# Designing a minibinder for a Streptomyces primase-like protein

The target is a primase-like DNA-binding domain-containing protein from Streptomyces.

Target sequence, possibly a single domain: MQDTASPTSAFVRERCQTGPTCSVPVDDLWNVWREWAEDNGVRAGTKQVFGRNLLSVVPQLNRSRPRAPSGDERIATYHGIALSG

Starting binder: SEREYLIDSVYYLFAEYMTILVRISEKMPVSEEIIEAVANGFIESVRKAVKVSEEVLGKLKEEFISLFRDYLKTGSWTFLNRYREFLEELFQ

The predicted pose of the binder on its target:
């Protein structure tokens, strides 16, 4: 059970939606988290720590990993979460 | 690695096409014809993106359809984890 008092869980409640069709570029979510963290007096940490904390909050979260350039410009993406709005 | 590239490529396409089916199911009943058509679109995209055998493509399609049907029955979106696990086993 995820601690609902954690900064990550608060961020997800306030700025995100979760579900089977939700997706968001990794960098987009990271940038919004950093802004939210600053606005709320919270240490943003690293992208890697944020990703681990997200998994604790959204257990079905998955991401497609960045891959070496091969002419494919697909963007690293979280699946199971999206930005609200 | 070649394995990581393969799994990532297939997973990304799985998520895109599964999203299509789930969104359709939110609007209307999903016929077998629609399931088959979207699953075939997924497989054709995989065929273009990576080199795998027709036998492997068949397994990818069967699991895709199976997980969508489980979603329709349960409302649970465990398929995001289950397809990842399936791919890790398939491409050991």
């Amino acid at each position: 059970m995820q601690d609902t008092a954690s900064p990550t869980s608060a961020f997800v409640r306030e700025r995100c939606q979760t579900g089977p069709t939700c997706s968001v570029p990794v960098d987009d979510l990271w940038n919004v988290w950093r802004e939210w963290a600053e606005d709320n007096g919270v240490r943003a940490g690293t992208k890697q720590v944020f990703g681990r904390n997200l998994l604790s909050v959204v257990p079905q979260l998955n991401r497609s990993r960045p891959r070496a350039p091969s002419g494919d410009e697909r963007i690293a993406t979280y699946h199971g979460i999206a930005l609200s709005g | 690695s070649e394995r990581e590239y393969l799994i990532d490529s297939v997973y990304y396409l799985f998520a895109e096409y599964m999203t299509i089916l789930v969104r359709i199911s939110e609007k209307m009943p999903v016929s077998e014809e629609i399931i088959e058509a979207v699953a075939n679109g997924f497989i054709e995209s995989v065929r273009k993106a990576v080199k795998v055998s027709e036998e492997v493509l068949g397994k990818l399609k069967e699991e895709f359809i199976s997980l969508f049907r489980d979603y329709l029955k349960t409302g649970s979106w465990t398929f995001l984890n289950r397809y990842r696990e399936f791919l890790e086993e398939l491409f050991q």

All structures and binding effects here are computed predictions, with no experimental measurements behind them.

## 1. N81L

N81, on binder helix 4, hydrogen-bonds to the target's Q60, N62 and P59 backbone. Which way does affinity move with N81L?

Prediction: Sharply downward. No reliable bound arrangement emerges, probably because leucine's side chain cannot form those hydrogen bonds. The starting design remains the current lead.

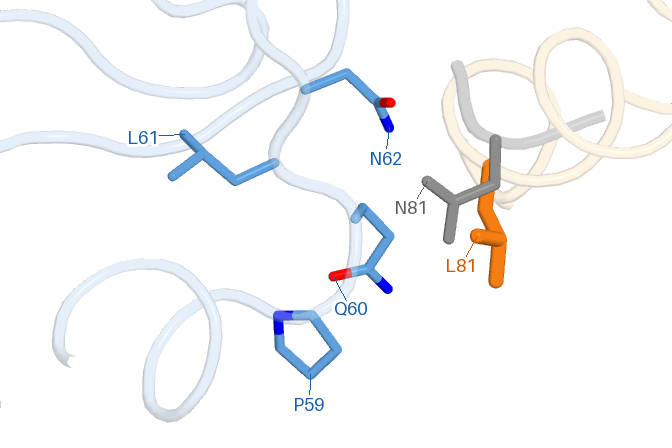
N81L near target P59, Q60, L61 and N62, with the old side chain gray, the new one orange and target residues blue. Throughout, dashed lines are the polar contacts of just the one model drawn; the discussion ignores those that don't recur across predictions.

## 2. Y11G

Y11, on binder helix 1, rests against target N62 and H79. With Y11G, does the binder become less sticky?

Prediction: Yes, far less sticky, and its placement becomes uncertain. Glycine removes the ring that meets the target and may also destabilize the helix. Y11 stays.

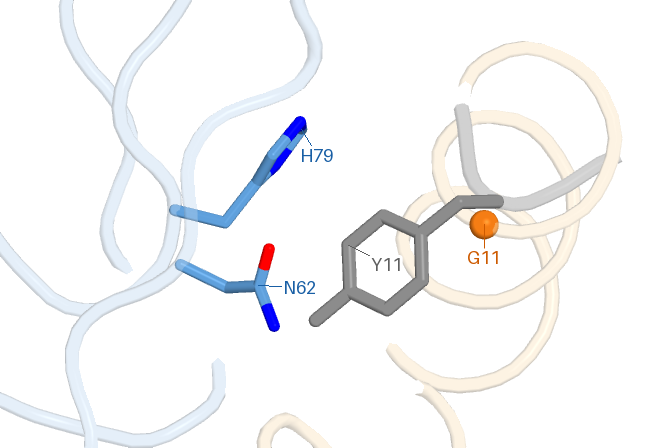
Y11G beside target N62 and H79.

## 3. D8Q

D8, on binder helix 1, lies against target R65 and hydrogen-bonds to its backbone. Should we expect D8Q to boost binding?

Prediction: No, expect a steep decline. The binder finds no convincing position. Glutamine can still hydrogen-bond but is neutral, which suggests that negative charge matters beside this arginine-rich stretch of the target. D8 stays.

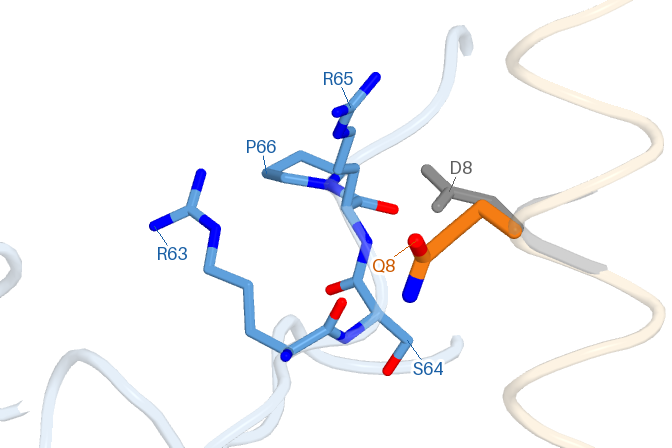
D8Q overlaid on the earlier design's pose, with target R63, S64, R65 and P66.

## 4. L80F

L80, on binder helix 4, touches target H79 and uses its backbone to hydrogen-bond to target N62. Would L80F hurt the binder's grip?

Prediction: No, it would improve it. F80 fits against target P20, H79 and G80, while binder V22 and Y71 also reach P20. The larger ring seems to fill this surface well enough to outweigh some lost contacts, including that backbone bond and binder N81's bond to target Q60. This design becomes the current lead.

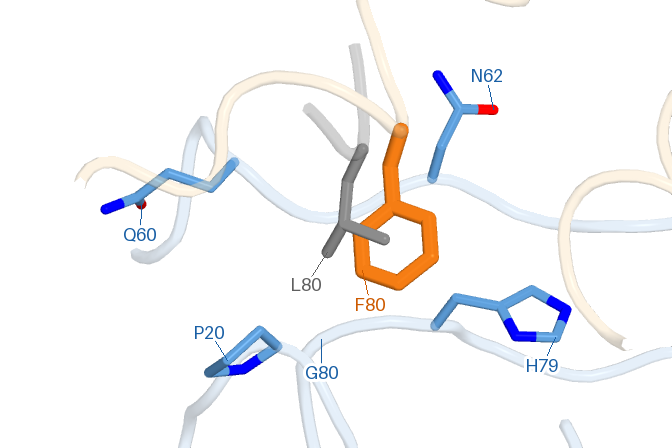
L80F among target P20, Q60, N62, H79 and G80.

## 5. F80S

Binder F80 now covers target P20, H79 and G80. Suppose F80S is introduced: what happens to binding?

Prediction: It probably weakens greatly, leaving no well-defined complex. Small, polar serine likely cannot supply the hydrophobic bulk of either leucine or phenylalanine. F80 is kept.

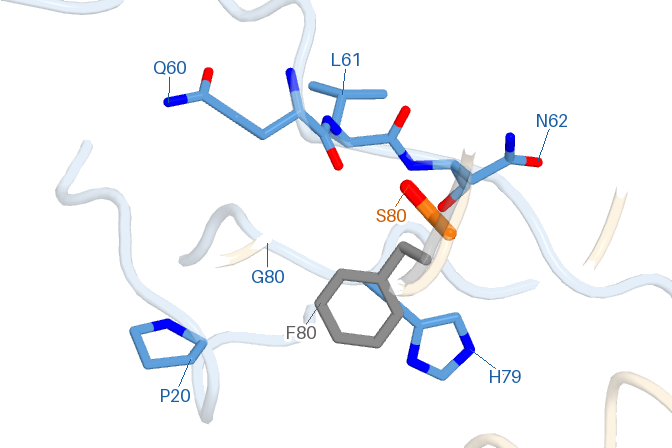
F80S overlaid on the earlier design's pose, near target P20, N62, H79 and G80.

## 6. D8E

In the current lead, binder D8 touches target R65 and forms a salt bridge with target R67. Does D8E impair binding?

Prediction: No, binding stays about the same. E8 loses the salt bridge but still touches R65 and hydrogen-bonds to its backbone. Unlike glutamine, glutamate preserves the charge, which may be why it is tolerated. With no clear gain, D8 remains.

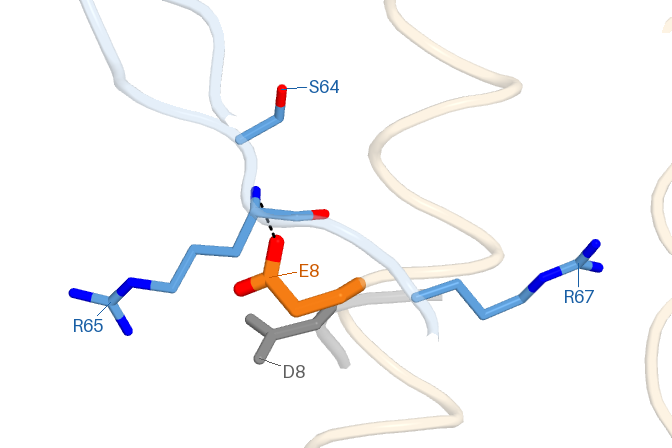
D8E beside target S64, R65 and R67.

## 7. N81V

Binder N81 still hydrogen-bonds to the target's N62 and P59 backbone. In which direction does N81V move affinity?

Prediction: Far downward. V81 merely leans on target Q60. Together with the leucine result, this suggests that the site needs hydrogen bonds that nonpolar contact cannot replace. The change is dropped.

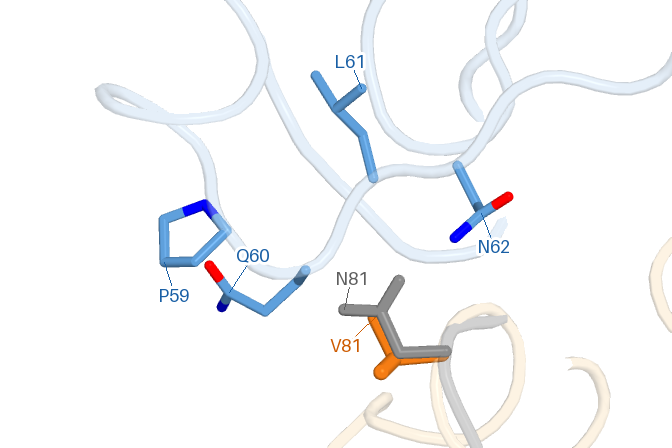
N81V near target P59, Q60, L61 and N62.

## 8. Y5D

Y5, early in binder helix 1, lies against target R67. Does Y5D make the binder less sticky?

Prediction: No, it is about equally sticky. D5 forms a salt bridge with target R74, a gain that may simply offset losing the ring's contact. The current lead keeps Y5.

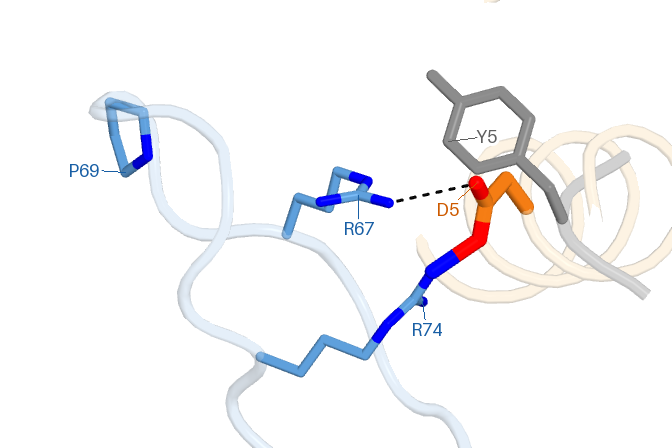
Y5D with target R67, P69 and R74.

## 9. Y11S

Binder Y11 now sits against target N62 and S64. Should we expect a boost from Y11S?

Prediction: No, expect a decline. S11 hydrogen-bonds to N62, but binder N81 loses its own bond there. Despite some new contacts elsewhere, binder F80 also leaves target P20 and G80. As the glycine design suggests too, tyrosine's bulk may help seat the binder. Y11 is retained.

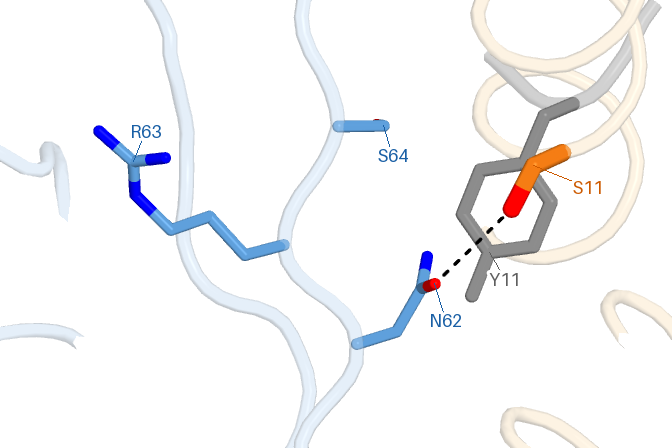
Y11S beside target N62, R63 and S64.

## 10. S9D

S9, on binder helix 1, only grazes target R67. Would S9D loosen the binder's grip?

Prediction: No, it would tighten it. D9 forms salt bridges with target R67 and R74, although binder Y5 loses contact with R67. The added charge likely puts a nearly idle position to work. This design becomes the current lead, carrying L80F and S9D.

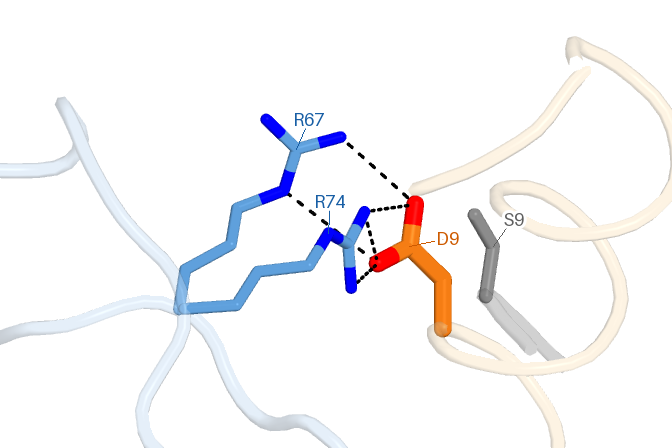
S9D with target R67 and R74.

## 11. W77T

W77, in a binder loop, spreads across target T18, G19, P20, Q60 and G80. If W77T is introduced, what happens to binding?

Prediction: It probably becomes much weaker, and the binder cannot be placed with confidence. Threonine is presumably too small to span the patch covered by tryptophan's broad rings. W77 stays.

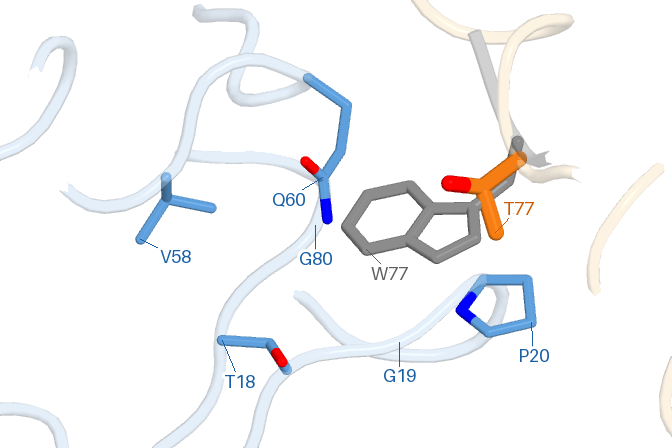
W77T among target T18, G19, P20, V58, Q60 and G80.

## 12. D8Y

Binder D8 now lies along target R65 and forms a salt bridge with it. Does D8Y impair binding?

Prediction: Yes, severely. Y8 still touches R65, and binder Y5 regains target R67, but the salt bridge is gone. Contact alone apparently cannot stand in for charge, so D8 is kept.

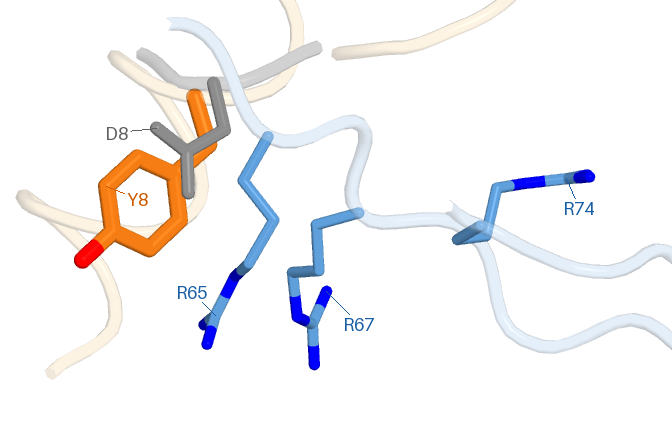
D8Y near target R65, R67 and R74.

## 13. V22I

V22, farther along binder helix 1, meets the target loop at P20 and T21. Which way does affinity go with V22I?

Prediction: Downward. I22 touches the same residues, and the binder even gains contacts with target S64 and H79, so the contacts do not explain the decline. V22 remains.

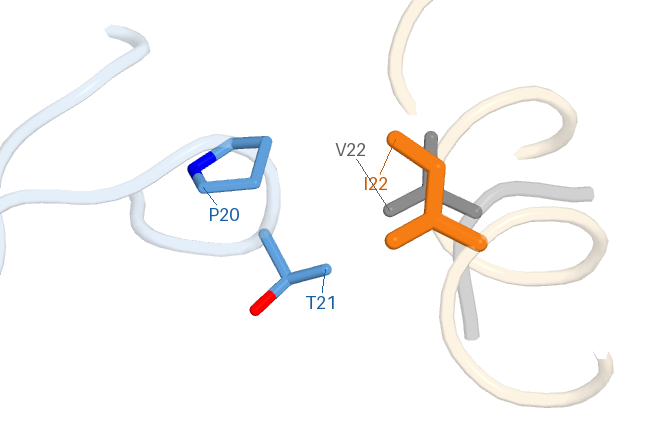
V22I beside target P20 and T21.

## 14. Y5D alongside D9

With D9 in the current lead, binder Y5 rests against target R74. Does Y5D make this binder less sticky?

Prediction: No, it becomes stickier. D5 forms a salt bridge with R74 and also hydrogen-bonds to it through the binder backbone. The same change makes little difference in design 8, so perhaps D9 helps hold R74 where D5 can engage it more fully. Y5D joins the current lead.

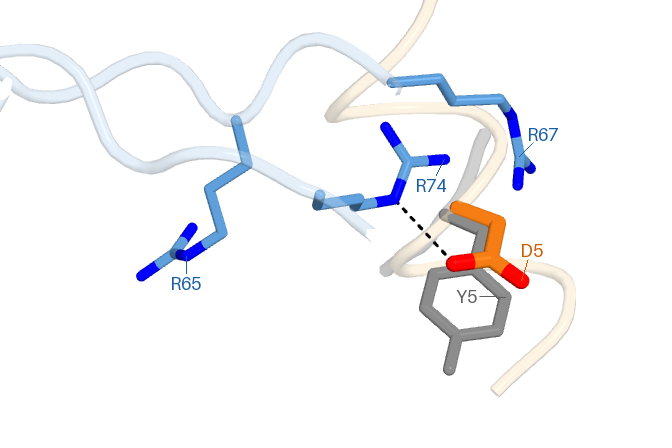
Y5D with target R65, R67 and R74.

## 15. D5M

Binder D5 holds target R74 by a salt bridge and a backbone hydrogen bond. Should we expect D5M to strengthen binding?

Prediction: No, expect it to weaken. M5 makes no consistent contact with the target, plausibly because flexible, neutral methionine has neither aspartate's charge nor tyrosine's flat ring. D5 stays.

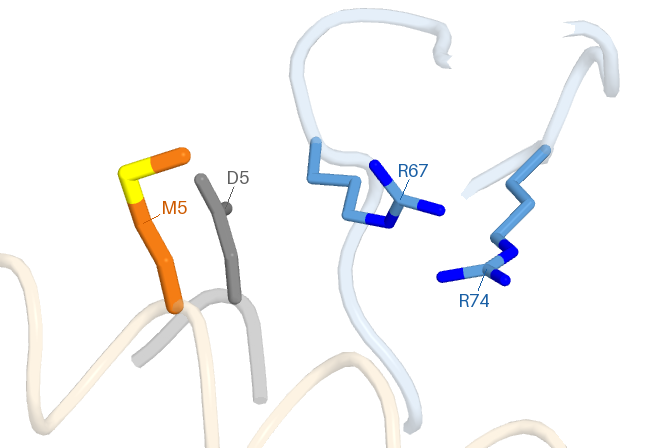
D5M near target R67 and R74.

## 16. D8L

Binder D8 now forms salt bridges with target R65 and R74. Would D8L hurt the binder's grip?

Prediction: Yes, it would weaken it greatly, with no dependable complex emerging. Leucine, like glutamine and tyrosine, removes the negative charge, which is the likely cause. The current lead is unchanged.

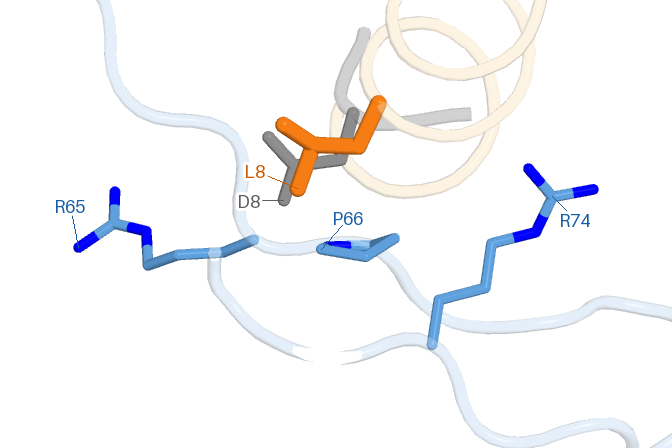
D8L beside target R65, P66 and R74.

## What this target wants from a binder

The best overall is design 14, which combines Y5D, S9D and L80F. Its interface is modelled with confidence, and it is predicted to bind far better than the starting design.

Final binder: SEREDLIDDVYYLFAEYMTILVRISEKMPVSEEIIEAVANGFIESVRKAVKVSEEVLGKLKEEFISLFRDYLKTGSWTFFNRYREFLEELFQ

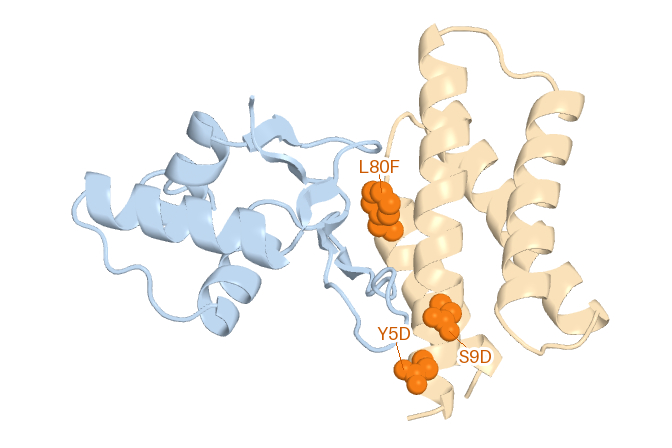
The whole final complex, with the target pale blue, the binder pale orange and the side chains changed from the start as orange spheres.

The predictions favor acidic side chains at binder positions 5, 8 and 9, facing target R65, R67 and R74. Position 8 accepts aspartate or glutamate, but none of the neutral replacements tried. Aspartate at position 5 shows a benefit only once D9 is present, so a change with little effect can be worth revisiting after its neighbors change.

They also favor aromatic bulk. Binder W77 and F80 cover the target surface around P20, H79 and G80, while binder Y11 lies along the target strand from N62 to S64. Nearby, binder position 81 is best served by asparagine, which hydrogen-bonds to the target's N62 and P59 backbone. Binder R84 bonds to that strand too, though no change tests its importance.

The changes to avoid in the binder, on these predictions, are removing the acidic charges, shrinking positions 11, 77 or 80, making position 81 nonpolar, and enlarging V22 to isoleucine.